The target was the bacterial small ribosomal subunit protein uS9.

Target sequence: MAVQYYEGIGRRKCATARVRILSGSGNFIVNDKNLGDYFTRFGDQETILAPFDATGETRSQYDVSVLVNGGGVTGQTDAVQLGLARAFVKMNSDYISVLRKAKLVTRDPRVKERKKPGLKRARKAPTYTKR

Starting antibody Fv, numbered sequentially along each chain: VH: EVQLVQSGAEVKMPGESLKISCEVSGYSGTYVRLGWVRQMPGKGLEWMGIINLDNSYARYSPSFQGQVTISADKSISTAYLQWSSLKASDTAMYYCTRSELDPDSLLFFSGDLDYWGQGTLVTVSS VL: AIQLTQSPSSLSASVGDRVTITCRASQGIYNLLAWYQQKPGKAPKLLIYDASTLQRGVPSRFSGSGFGTDFTLTISSLQPEDFAIYYCQQTLRFPGTFGQGTRVEIK

The predicted pose of the binder on its target:
Amino acid sequence: MAVQYYEGIGRRKCATARVRILSGSGNFIVNDKNLGDYFTRFGDQETILAPFDATGETRSQYDVSVLVNGGGVTGQTDAVQLGLARAFVKMNSDYISVLRKAKLVTRDPRVKERKKPGLKRARKAPTYTKR
Amino acid sequence: EVQLVQSGAEVKMPGESLKISCEVSGYSGTYVRLGWVRQMPGKGLEWMGIINLDNSYARYSPSFQGQVTISADKSISTAYLQWSSLKASDTAMYYCTRSELDPDSLLFFSGDLDYWGQGTLVTVSS
Amino acid sequence: AIQLTQSPSSLSASVGDRVTITCRASQGIYNLLAWYQQKPGKAPKLLIYDASTLQRGVPSRFSGSGFGTDFTLTISSLQPEDFAIYYCQQTLRFPGTFGQGTRVEIK
């Protein structure tokens, strides 16, 4: 059975963001926090959400989850924006022109297969006694 | 082995405050999340809220938002569930359970609850 | 929020019977459904995750199936120790909603 999501990878300076989107109810989680609680600077959320504006997609119809590491806040903000734009391109390749016009996406040399369905469970046996 | 150890049973009067605890041991990873589940007498399981021990960020189920406070002390790997003023309707068993962030899961969230505390029975009688 | 409705609410069966419990989600949740067993006075125990994957240490008589909105837990040959309440839970997004439970009683 298939679970369909779209993943974009954004990298800016030393920051790397993995961004996943699927149909949902408007949740936007970054490193286990709500978007506004992780990126608190004025303008950060607007910067990150620009791909929604450019594509005309409605935020309330999607769930977005992000793992981001490295760099500073500006690098992370930019990495998340790029990752989200790339996820939209994977979802619908017709978005590439509008996203490029808005300068929200560049070519990603690693754009290939999307992750297929059948999420693996990551839970482990007790680690400190078995390793 | 991962263990979740909850504080002991409580008998309280309406209007009193209460703070119960859940300590996780045997786990050395990051992104440990502890959740609270209520089970009223003879009733089913109700998800109350969850807290990430690394950043102390709590999220609540809508019906419990504003009704309880969930907090954490990372230095002792402990989460807390707290009432400012107990009601008789708060009489229930309260379970602590673990959820972990999974980079390979769909939304980086693994909602399965593989470890549970023993439960804390809270009795609020008038 | 995503609601889960279990059927039946209770059932009685004999040792050795095949028991089937269903869980219906109010919206599609893919295969992201867990099943729990709770015995009297005990914490719930995870049986099955991702609809069909058996948790470590759970007997092979337990199995699960389903995708989307309709899910099934099956006990192929009921044993005396299987007297319990069974809960489904959606694991797609917080809050991970539980079904109302199914009580399995020995006839």

Every binding verdict here rests on predicted structures, so structures and outcomes alike were computed rather than measured.

The first round made heavy Y57F, under which interaction with the target was predicted to be strongly disfavoured. In CDR-H2, Tyr57 had rested against target Lys33, Asn34 and Asp37, hydrogen bonding to the latter two. Phenylalanine kept the ring, but the variant could not be placed reliably on the target, suggesting that the hydroxyl helped anchor this polar patch.

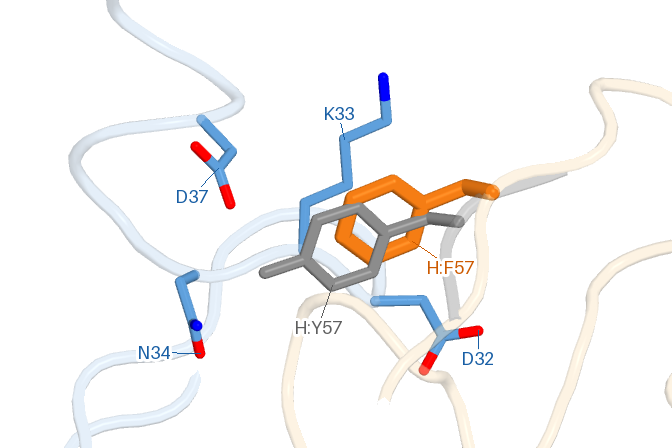
Heavy Y57F is overlaid on the earlier pose, with the old side chain gray, the new one orange, and target Asp32, Lys33, Asn34 and Asp37 blue. Throughout, dashed lines are the polar contacts of just the one model drawn; a bond that most other predictions lack is treated as absent in the text.

With heavy S110G in round two, predicted binding weakened sharply. Ser110 in CDR-H3 had only grazed target Arg123, so its contacts hardly explained why no convincing complex emerged. Glycine allows more backbone freedom and may have loosened the loop.

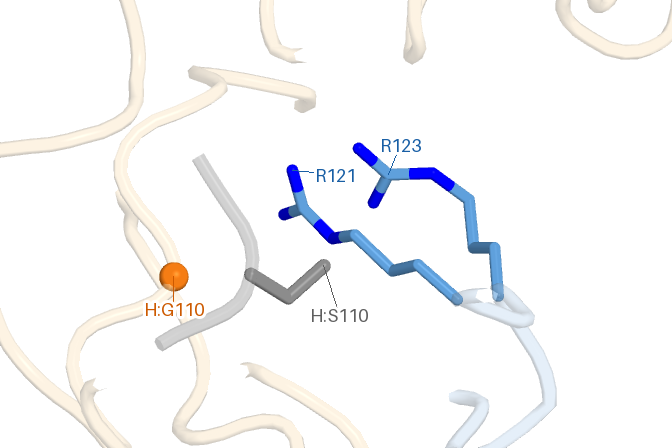
Heavy S110G is shown with target Arg121 and Arg123.

Round three paired heavy S105E with heavy D112Y, and with both included, the binder was expected to outbind the running best. In CDR-H3, Ser105 had made a backbone hydrogen bond to target Arg20, whereas Glu105 lightly brushed target Arg18, Arg20, Ser65 and Lys120. Asp112 had formed a salt bridge with target Arg123, while Tyr112 found no consistent partner.

The binder also shifted. Heavy Pro103 gained a backbone hydrogen bond to target Arg18, and heavy Asp104 gained a salt bridge to that arginine and a backbone hydrogen bond to target Arg20. Heavy Arg33 lost its salt bridge to target Asp32, and heavy Leu107 stopped packing against target Leu22 and Ser65. Glutamate plausibly suited the arginine-bearing strand, but neither mutation could be credited alone. Both were carried forward.

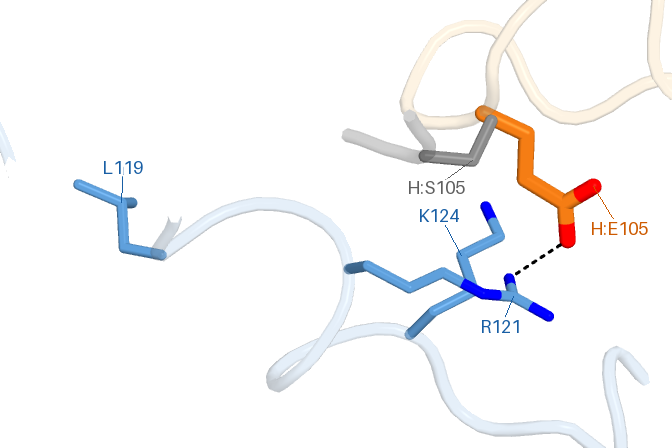
Heavy S105E is shown with target Leu119, Arg121 and Lys124.

Round four looked at heavy N52R, and the prediction was greatly reduced binding. Asn52 in CDR-H2 had nestled against target Asp32 and hydrogen bonded to it. Arginine might seem a natural partner for aspartate, yet the variant had no dependable placement, perhaps because the longer side chain did not fit.

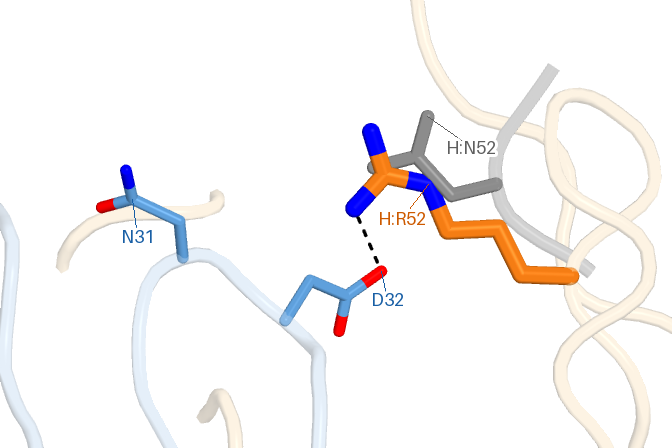
Heavy N52R appears beside target Asn31 and Asp32.

All told, round five's light R93N variant bound far more weakly in the model. Arg93 in CDR-L3 had formed a salt bridge with target Asp63. Asparagine, being short and neutral, could not reproduce that pairing, which may explain why the binder's position became uncertain.

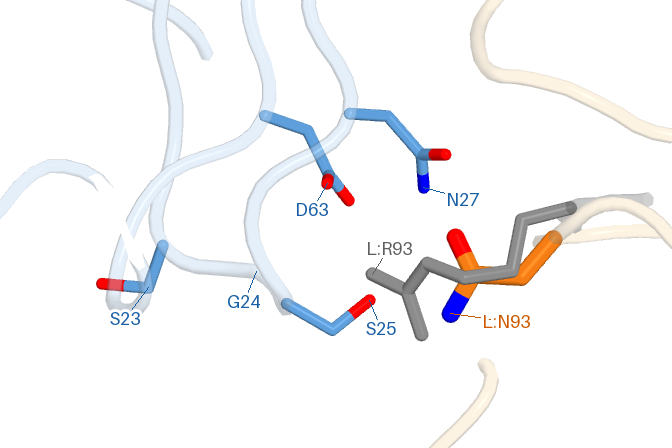
Light R93N is overlaid on the earlier pose near target Ser23, Gly24, Ser25, Asn27 and Asp63.

Under heavy R33K in round six, the computed interaction was heavily disfavoured. Arg33 in CDR-H1 by then made only glancing contact with target Asp32, and lysine preserved its charge, yet no reliable complex resulted. The contacts did not explain so large a loss.

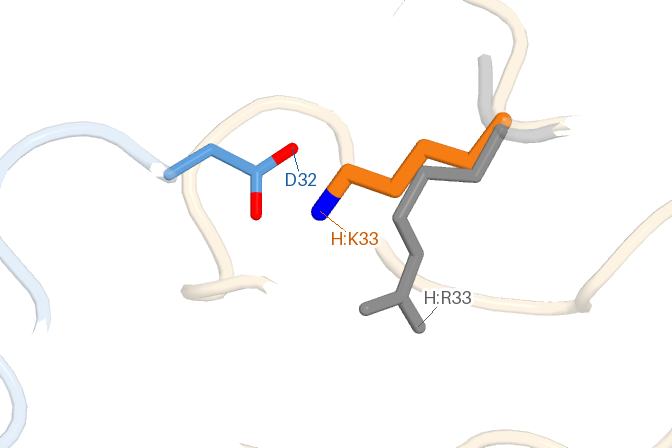
Heavy R33K is overlaid on the earlier pose beside target Asp32.

With heavy F109S in round seven, predicted binding improved greatly. Phe109 in CDR-H3 had scarcely reached target Val3, and Ser109 made no lasting target contact. The binder shifted, however: light Asn31 gained a hydrogen bond to the backbone of target Met1, and light Arg93 settled against target Asp63, while heavy Asp104 lost its salt bridge to target Arg18. Removing a bulky, little-used ring may have let the light chain seat better. F109S joined the running best.

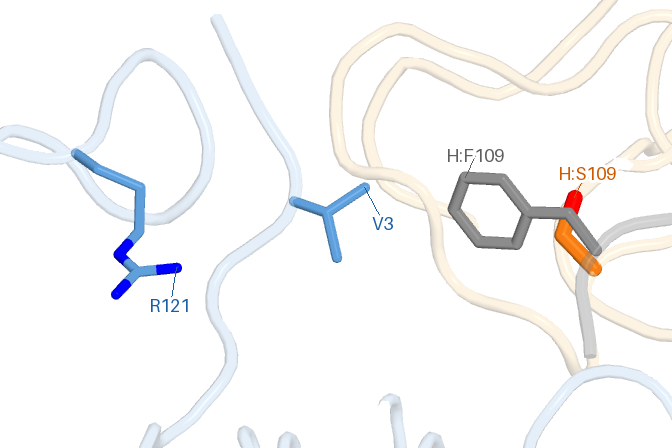
Heavy F109S is shown with target Val3 and Arg121.

Round eight combined heavy N55F and heavy L107M, and a binder carrying both was expected to fall far short of the running best. In CDR-H2, Phe55 lay against target Lys33 just as Asn55 had. In CDR-H3, Leu107 had packed against target Ile29, Asn31 and Leu67, whereas Met107 met target Ile29, Asp32 and Ser65, keeping the backbone hydrogen bond to Ser65.

Heavy Asp104 regained its salt bridge to target Arg18, and heavy Leu106 picked up target Leu22, but these gains did not compensate. Branched leucine may have fitted the hydrophobic strand residues better, although the cost could have come from either mutation.

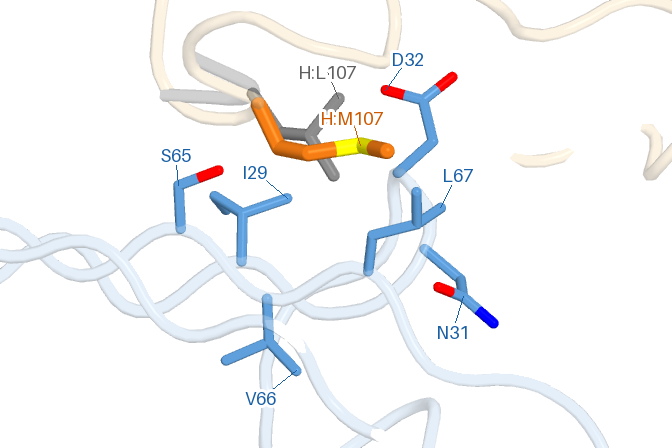
Heavy L107M appears among target Ile29, Asn31, Asp32, Ser65, Val66 and Leu67.

Round nine examined heavy F108I, and the predicted call was a steep reduction in binding. Phe108 in CDR-H3 had spread across target Leu22, Asn27, Asp63, Val64 and Ser65, while Ile108 reached target Ile29, Asp63 and Ser65. Heavy Arg59 and Leu107 both lost their packing against target Ile29, though the salt bridge from heavy Asp104 to target Arg18 returned. A broad, flat ring probably covered these strands better and left its neighbours better placed.

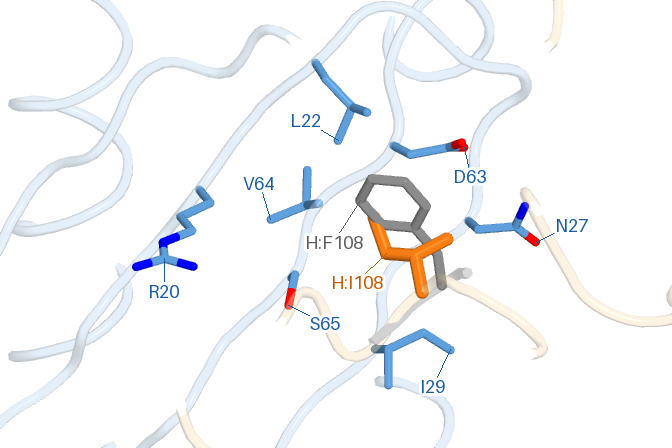
Heavy F108I is shown with target Arg20, Leu22, Asn27, Ile29, Asp63, Val64 and Ser65.

Taken together, heavy L107G and light R93N in round ten gave far weaker modelled binding. Heavy Leu107 had supplied packing against target Ile29, Asn31 and Leu67. Light Arg93 had paired with target Asp63, leaned on target Gly24 and hydrogen bonded to the backbone of target Ser23. With both side chains replaced, no trustworthy arrangement emerged. Since R93N alone had done that to an earlier design, the glycine's share remained unknown.

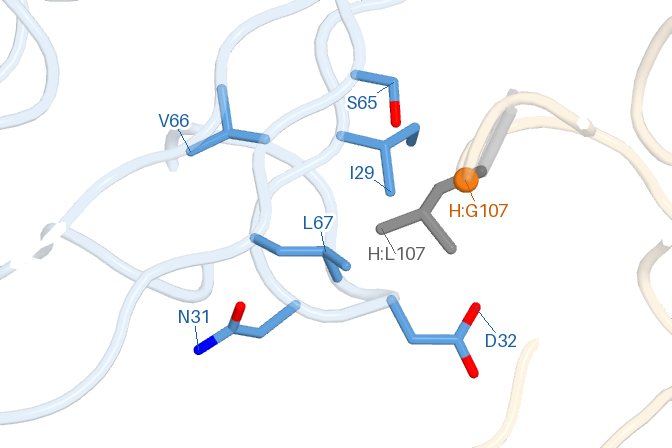
Heavy L107G appears among target Ile29, Asn31, Asp32, Ser65, Val66 and Leu67.

Under light R93Q in round eleven, interaction was predicted to be strongly disfavoured. Gln93 hydrogen bonded to target Ser25 and Asp63, but gave up arginine's salt bridge, its packing and its bond to the target Ser23 backbone. Alongside the asparagine result, this suggested that a neutral amide could not replace arginine's charge and reach.

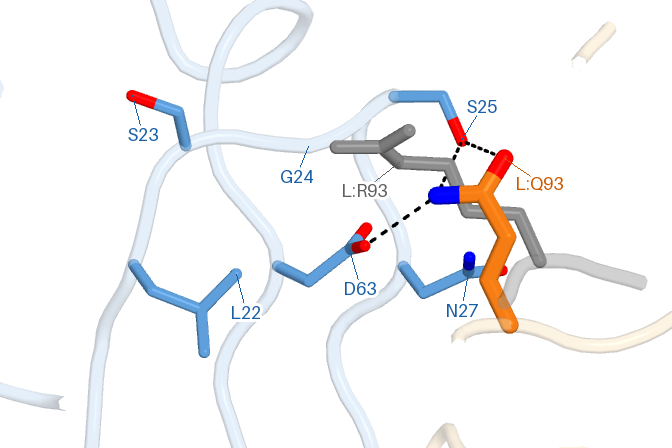
Light R93Q is shown with target Leu22, Ser23, Gly24, Ser25, Asn27 and Asp63.

With heavy Y57N in round twelve, computed binding weakened severely. Tyr57 had lain along target Lys33, Asn34 and Asp37, with hydrogen bonds to the latter two that included the Asn34 backbone. The asparagine variant found no well-defined position. Phenylalanine had offered a ring without a polar group, and asparagine a polar group without a ring, so the site appeared to need both.

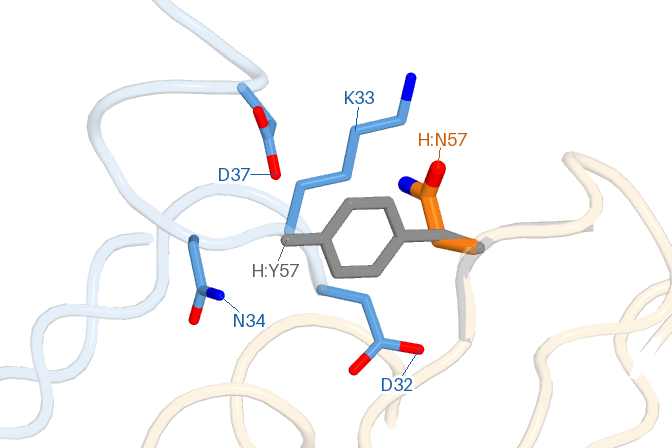
Heavy Y57N is overlaid on the earlier pose near target Asp32, Lys33, Asn34 and Asp37.

Round thirteen brought heavy N52R and light L32I, and with these included, the binder was expected to trail the running best by a wide margin. Heavy Asn52 had hydrogen bonded to target Asp32, and light Leu32 in CDR-L1 had rested on target Val3. The variant could not be placed with confidence. N52R alone had already had that effect, so little could be concluded about isoleucine.

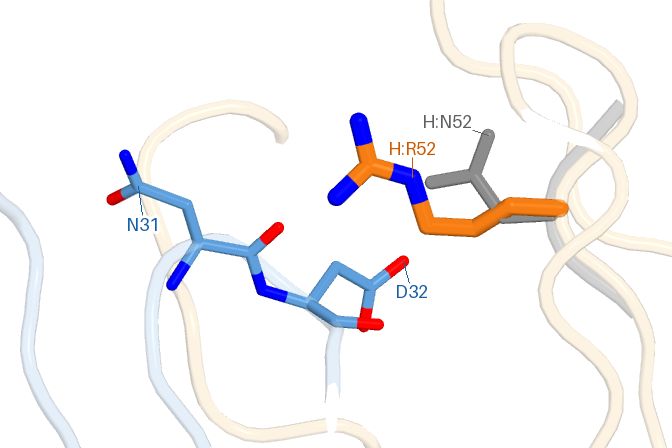
Heavy N52R is overlaid on the earlier pose beside target Asn31 and Asp32.

Round fourteen looked at light Y30F, and the prediction was reduced binding. In CDR-L1, both Tyr30 and Phe30 packed against target Val3, so the contacts left the difference unexplained. The hydroxyl may have suited a partly exposed position, and tyrosine stayed.

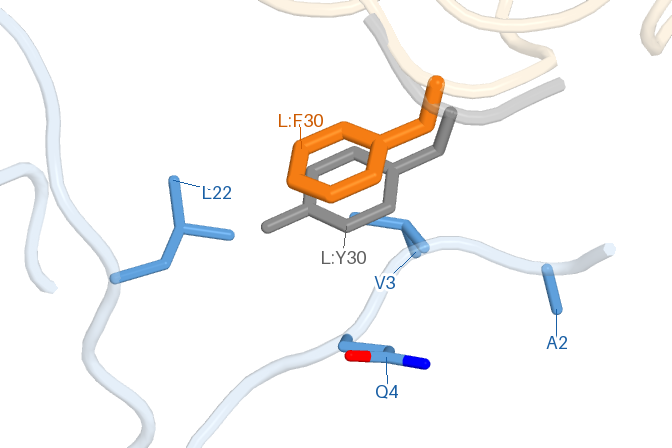
Light Y30F is shown with target Ala2, Val3, Gln4 and Leu22.

All told, round fifteen's heavy D104N variant was predicted to bind more strongly. Asp104 in CDR-H3 had packed against target Tyr5 and made a backbone hydrogen bond to target Arg20. Asn104 kept both and also reached target Val3. Meanwhile, light Asn31 lost its bond to target Met1, and light Arg93 lost its packing against target Asp63 but kept the salt bridge. Heavy Asp104 had no salt bridge to the target in the running best, so a neutral amide was probably easier to bury beside these largely nonpolar residues. D104N was kept.

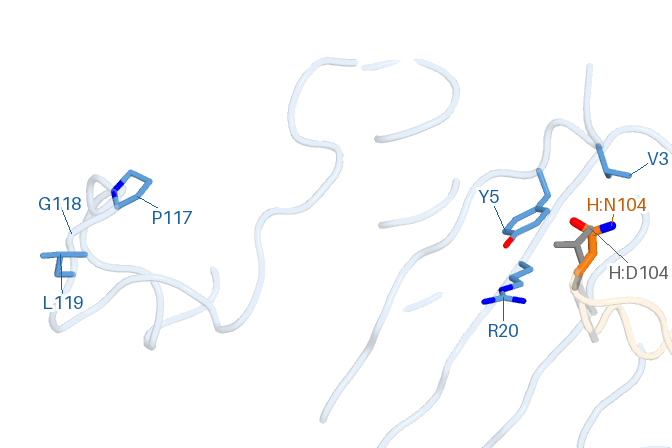
Heavy D104N appears with target Val3, Tyr5, Arg20, Pro117, Gly118 and Leu119.

The overall best design carried heavy D104N, S105E, F109S and D112Y. Its interface was modelled with confidence, and its predicted binding was far better than that of the starting design.

Final sequence: VH: EVQLVQSGAEVKMPGESLKISCEVSGYSGTYVRLGWVRQMPGKGLEWMGIINLDNSYARYSPSFQGQVTISADKSISTAYLQWSSLKASDTAMYYCTRSELDPNELLFSSGYLDYWGQGTLVTVSS VL: AIQLTQSPSSLSASVGDRVTITCRASQGIYNLLAWYQQKPGKAPKLLIYDASTLQRGVPSRFSGSGFGTDFTLTISSLQPEDFAIYYCQQTLRFPGTFGQGTRVEIK

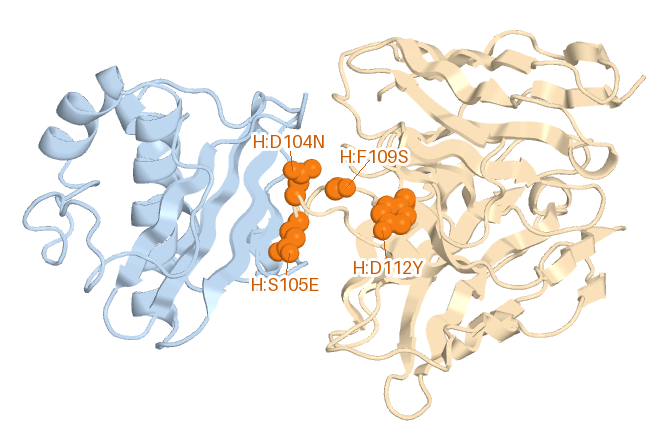
The whole final complex is shown with the target pale blue, the binder pale orange, and side chains that differ from the start as orange spheres.

Against this target, the predictions favoured a heavy CDR-H3 that lay along the strands, with backbone hydrogen bonds to target Arg18, Arg20 and Ser65. Heavy Phe108 supplied a broad aromatic face across target Leu22 and Asp63 to Ser65, while heavy Leu106 and Leu107 added hydrophobic packing. Neutral heavy Asn104 suited target Val3 and Tyr5, and a small polar residue was preferred to phenylalanine at heavy position 109. Heavy Glu105 ended in a salt bridge with target Arg18, though its benefit was never separated from that of heavy Tyr112.

Around that loop, the predictions favoured heavy Tyr57's ring and hydroxyl at target Lys33, Asn34 and Asp37, compact heavy Asn52 at target Asp32, and long, positive light Arg93 at target Asp63. Light Tyr30 and Leu32 covered target Val3. The models argued against neutralising light Arg93, enlarging heavy Asn52 to arginine, or stripping the hydroxyl from heavy Tyr57 or light Tyr30. They also favoured keeping heavy Arg33 and Ser110, where faint contact with the target had been no guarantee that a mutation would be tolerated.